A glutamate on one helix of an RNA-binding protein from a Flavobacteriaceae bacterium was the target for a cluster of side chains on a 124-residue nanobody. All the structures and binding outcomes here were computed, not measured.

Target: MSKRKFDIQKLSEVITEFSNQKQINPGLYNVRISEIWKNTMGKNILAYTEKVSLKKDKLYVKIKSSALKEELRFGESKITKLLNENIGSNSIKQIVFY

Starting nanobody, numbered sequentially: QVQLQESGGGLVQAGGSLRLSCAASGRTSEIKASGWFRQAPGKEREFVAAVVTITDRTYYADSVKGRFTISRDNAKNTVFLQMNSLKPEDTAVYYCAGGEDVLRTRKESSYDYWGKGTQVTVSS

Predicted structure:
Amino acid sequence: MSKRKFDIQKLSEVITEFSNQKQINPGLYNVRISEIWKNTMGKNILAYTEKVSLKKDKLYVKIKSSALKEELRFGESKITKLLNENIGSNSIKQIVFY
Amino acid sequence: QVQLQESGGGLVQAGGSLRLSCAASGRTSEIKASGWFRQAPGKEREFVAAVVTITDRTYYADSVKGRFTISRDNAKNTVFLQMNSLKPEDTAVYYCAGGEDVLRTRKESSYDYWGKGTQVTVSS
């Protein structure tokens, strides 16, 4: 299994498991990050979200609406904080909207 | 389910100030934008102010810009409307609203949850 890097949320048991899975199974970690995005941002933002991928400490999010991209970029640091709270650790340092 | 409760309305003299509060309870994570609307007697309900909760970006109707300030207490799921330099034309029932749509924050149809309203009366 790969020793690649992945992170975890407020549920302390899941936090530990999530961090370990980040290093072992990157594909599963990306599915988990996509679920955290969905649950944090809600259905309306999810409808414009084409792809969510965490690579190292940067979250790449493809948004198919220019207006939504501008809104989300305005609040990047707050969104980063919210996502990390739901992950349970400070895995995300930056979000890149493209 | 989300419930919204306004408070802080009342009677105030022109030039005075009021601070409205809107407390949210229930599944408050569904609220991605919060707004204030008002309805004067015989008029359609109109947009006053909004804040996108996940970005903290704010929006104001032209008629209140510079006089009213919308803000949030992140810890308490409470939204405020600070109303300064009040005019008799601001007399209305003020409604708190919450919803998931972050793009059309001025539109009533973007809000899924509504408070019962609080009366603000500005005397000359």

That glutamate was E71, and the nanobody's CDR2 loop met it with V52, T55, R57 and Y59. Nearby, binder D56 paired with target K78, while CDR3 placed L103 against target A67 and L68. Each variant was built on, and compared with, the best design so far: the working design.

## Variant 1

I54L/T55D was predicted to be very harmful to binding. Binder I54 had rested on target L82, while T55 hydrogen-bonded to E71 and lay against G75. The variant had no reliable docked structure, but an aspartate beside E71 would plausibly repel it.

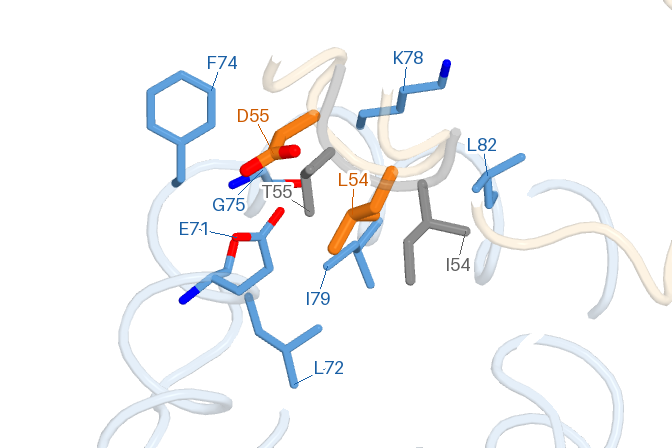
I54L/T55D overlaid on the earlier pose near target E71, G75 and L82, with old side chains gray, new ones orange and target residues blue. In every panel, a dashed line is a polar contact in that particular model; the text goes by what most predictions agree on, which may be fewer bonds.

## Variant 2

Applied to this binder, K32D/T55A/L103Y was strongly detrimental to predicted binding, and the model could not place it with confidence. In CDR1, K32 had hydrogen-bonded to the backbone of target T40. Alanine removed the hydroxyl that T55 offered target E71, and tyrosine may have been too bulky against A67 and L68.

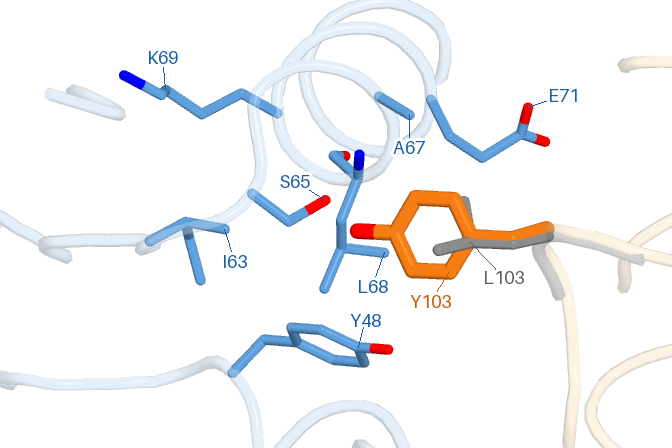
L103Y overlaid on the earlier pose near target A67, L68 and E71.

## Variant 3

I54T/T55D/D101N yielded a binder expected to grip far less firmly. Its placement was uncertain, though it again put an acid beside target E71, and it made position 54 less hydrophobic. Binder D101, in CDR3, had only grazed target N44.

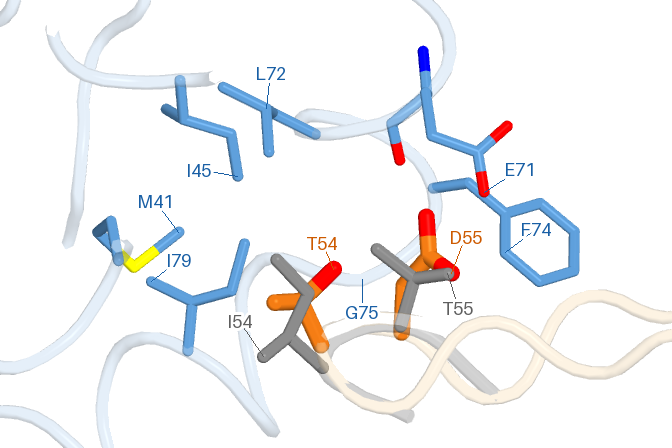
T55D and I54T overlaid on the earlier pose near target M41, E71 and G75.

## Variant 4

With T53V/R57H/Y59K introduced, predicted affinity rose. Valine kept position 53's hydrogen bond to target K78, which used the binder's backbone. H57 traded arginine's salt bridge with target E71 for a hydrogen bond and still lay against F74, while K59 gave up tyrosine's bond to E71.

Binder T55 gained contact with target F74, and L103 with E71, so closer packing may have outweighed the lost polar contacts. All three swaps entered the working design.

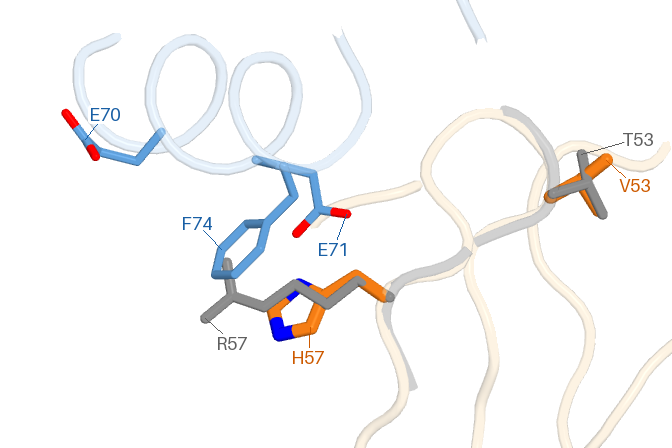
R57H and T53V with target E70, E71 and F74.

## Variant 5

The short version for K32D/T105V/S110K: likely better binding. Binder K32 by now only brushed target M41 and G42, whereas D32 hydrogen-bonded to N44, whose amide is a natural partner for a carboxylate. Binder I54 also reached target I79. CDR3 positions 105 and 110 made no lasting contact before or after, so D32 was a plausible but unproven cause. All three swaps were kept.

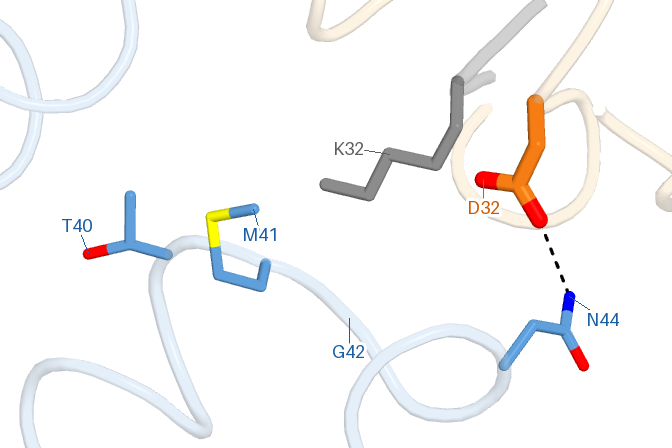
K32D with target T40, M41, G42 and N44.

## Variant 6

The modelled grip of V53Y/D56Q loosened. Neutral Q56 still touched target K78 but could not form a salt bridge, and Y53 lost the backbone bond to that same lysine. Binder I54 and T55 also lost contact with target I79 and F74, respectively, suggesting that the loop had shifted.

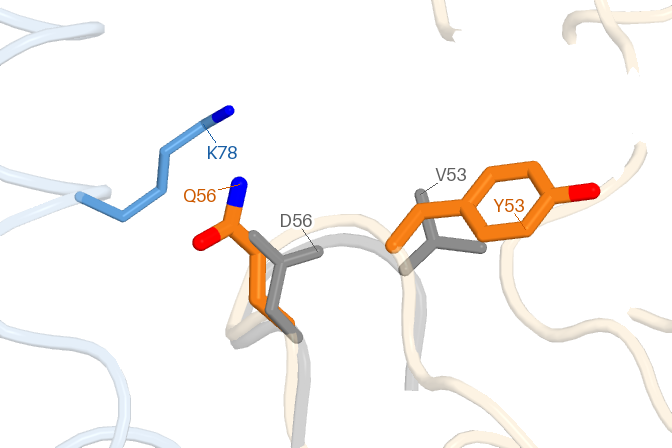
D56Q and V53Y beside target K78.

## Variant 7

For predicted binding, V52I/D56G was harmful. I52 sat against target E71 as valine had, but G56, with no side chain, lost the K78 salt bridge and scarcely reached the target. Binder I54, T55 and L103 each shed a contact too, perhaps because the loop had lost an anchor.

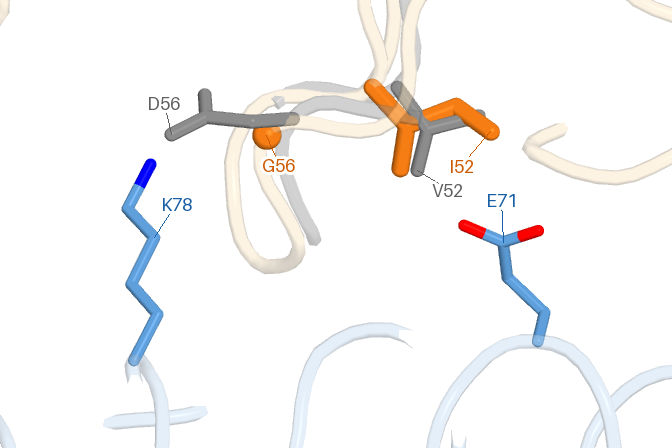
D56G and V52I with target E71 and K78.

## Variant 8

V52T/H57Y/L103V was predicted to be highly detrimental, and no dependable pose emerged. All three original side chains had touched target E71. Tyrosine may not have reproduced histidine's hydrogen bond, and the shorter valine may have fallen short of target A67 and L68.

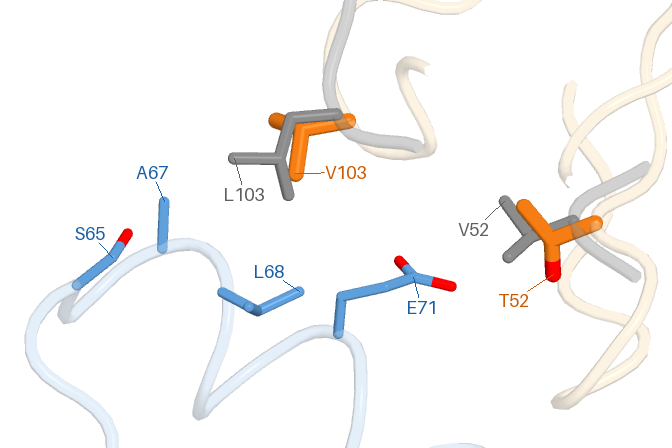
L103V and V52T overlaid on the earlier pose near target A67, L68 and E71.

## Variant 9

I54A/T55L/L103V gave a binder expected to hold on much less firmly than the working design. With no trustworthy structure, the reasons were conjecture. Alanine offered less surface than I54 had to target M41 and I79, leucine could not replace T55's hydrogen bond to E71, and position 103 was again shortened.

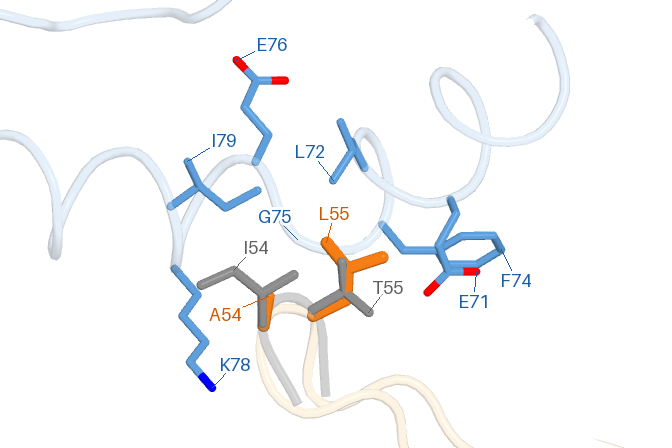
T55L and I54A overlaid on the earlier pose near target E71, G75 and I79.

## Variant 10

With T58L/E100R in place, computed affinity rose. Binder E100 had simply leaned on target N44, whereas R100 hydrogen-bonded to it through the backbone. Position 58 stayed clear of the target, and binder I54 and T55 lost their respective contacts with target I79 and F74. The new bond may have helped, but these contacts did not fully explain the gain. Both swaps joined the working design.

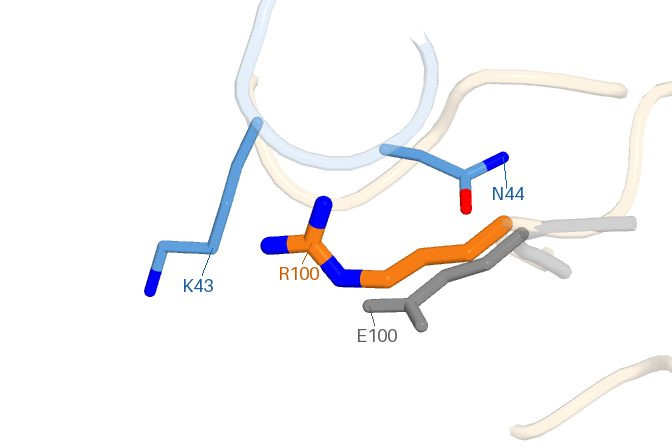
E100R beside target K43 and N44.

## Variant 11

In short, V53P/D56G/H57R likely meant much worse binding. The pose was uncertain, but both links to target K78 were at risk: glycine removed the charge, and proline constrains the backbone that had made the hydrogen bond. Restoring the original arginine beside target E71 did not compensate.

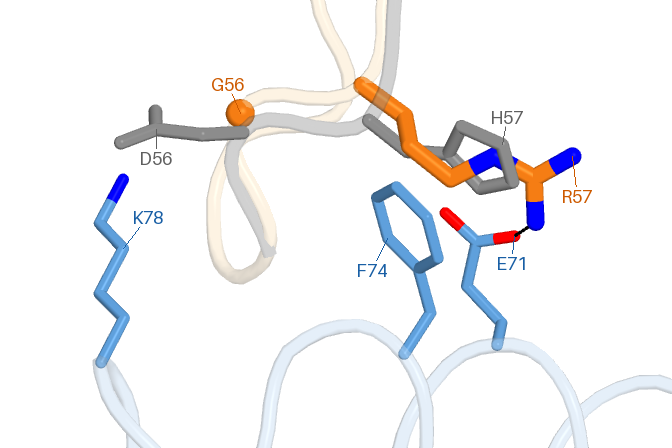
H57R and D56G with target E71, F74 and K78.

## Variant 12

The predicted grip of I54W/H57K loosened sharply, leaving no convincing pose. Tryptophan may have been too large for I54's spot against target M41. Lysine could in principle pair with target E71, but lacked the ring that H57 had set against F74.

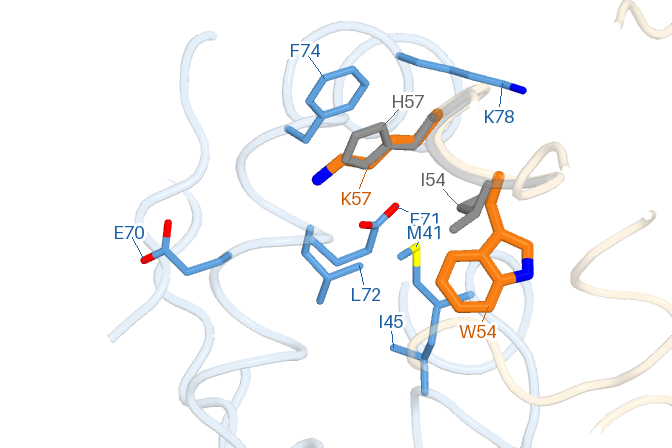
I54W and H57K overlaid on the earlier pose near target M41, E71 and F74.

## Variant 13

V52T/D56E/L103M did great harm to modelled binding. T52 turned a faint touch on target E71 into a hydrogen bond, and M103 kept A67 and L68 while exchanging E71 for Y48. However, E56 touched target K78 without a salt bridge, and binder V53 lost its backbone bond to that lysine. Glutamate has the same charge as aspartate, so its extra carbon may have spoiled the geometry.

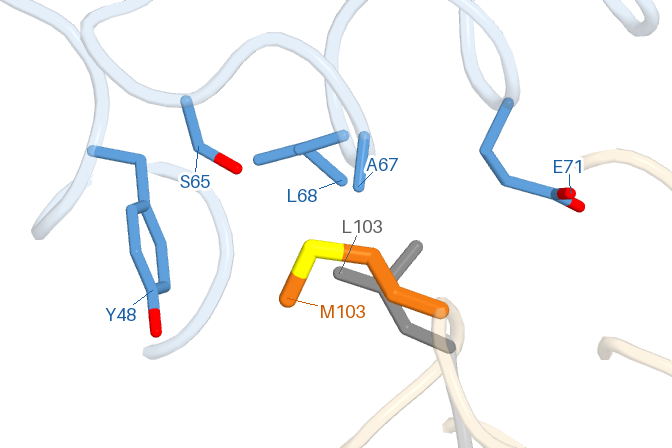
L103M among target Y48, A67, L68 and E71.

## Variant 14

Applied to the working design, V52S/D56S/R100E was predicted to be severely detrimental, with no well-defined complex. Binder V52 had hardly touched target E71, but serine at 56 removed the charge facing K78. Position 100 returned to glutamate, which had earlier lacked the backbone bond to target N44.

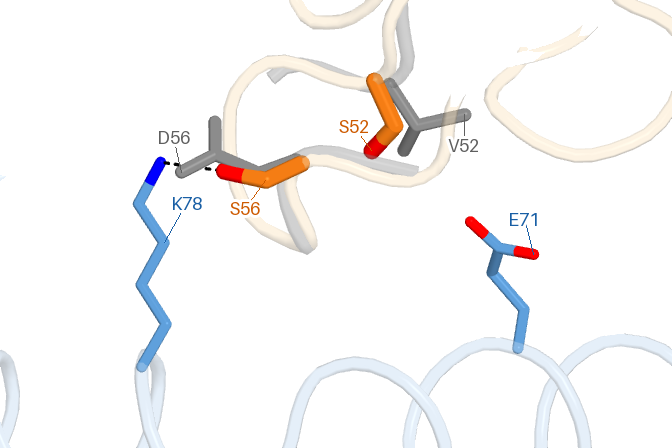
D56S and V52S with target E71 and K78.

## Variant 15

V53D/T55Y yielded a binder with a far weaker expected grip and no credible pose. T55 had nestled against target E71, L72 and G75, where a tyrosine ring probably could not fit. Aspartate at 53 may also have disturbed the backbone bond to target K78.

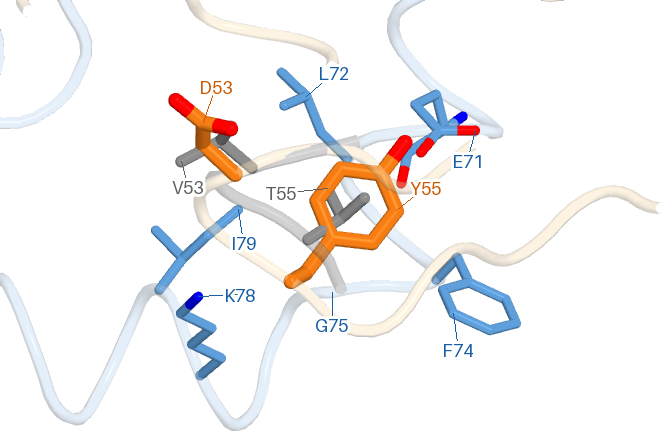
T55Y and V53D overlaid on the earlier pose near target E71, G75 and K78.

## Variant 16

With T55D/R100H introduced, predicted affinity fell steeply, and the binder could not be reliably placed. Histidine may have disturbed position 100's bond to target N44. Aspartate at 55 again faced target E71, making charge repulsion a recurring suspect.

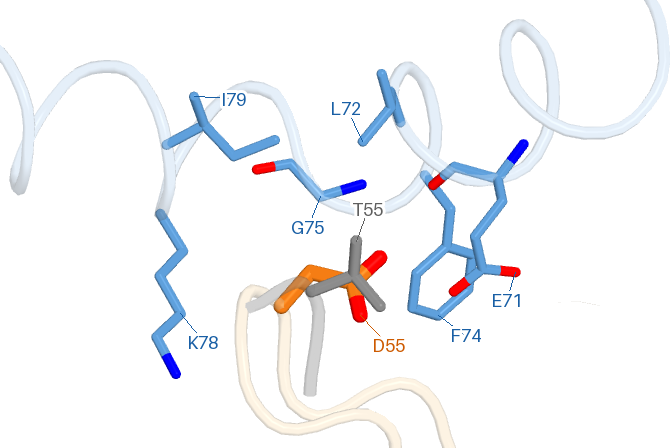
T55D overlaid on the earlier pose near target E71, L72 and G75.

## What the target wants

The best design was variant 10, carrying K32D/T53V/R57H/T58L/Y59K/E100R/T105V/S110K. It was predicted to bind far better than the starting nanobody, with a confidently modelled interface.

Final nanobody: QVQLQESGGGLVQAGGSLRLSCAASGRTSEIDASGWFRQAPGKEREFVAAVVVITDHLKYADSVKGRFTISRDNAKNTVFLQMNSLKPEDTAVYYCAGGRDVLRVRKESKYDYWGKGTQVTVSS

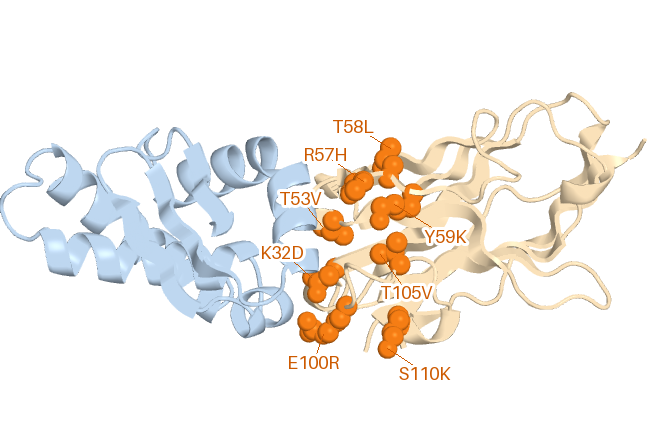
The final complex, with the target pale blue, the binder pale orange and side chains that differ from the start as orange spheres.

No swap was tested alone, so these preferences are inferences. Around target E71, the predictions favor a small hydrogen-bond donor, threonine, at binder position 55, fitted against L72 and G75. At 57 they favor histidine, which bonded to E71 while touching F74. Target K78 appears to want aspartate at 56 and an undisturbed backbone at 53, where valine served.

Medium-sized hydrophobic side chains were favored at two binder positions: isoleucine at 54 against target M41, and leucine at 103 against A67 and L68. At the edge, arginine at 100 and aspartate at 32 each arrived with a bond to target N44, though only the former's remained evident in the final model.

The predictions argue against putting acid or bulk at 55 or removing its hydroxyl, against neutralizing or lengthening D56, and against resizing I54 or L103. Every variant that changed one of those four binder residues was predicted to bind worse.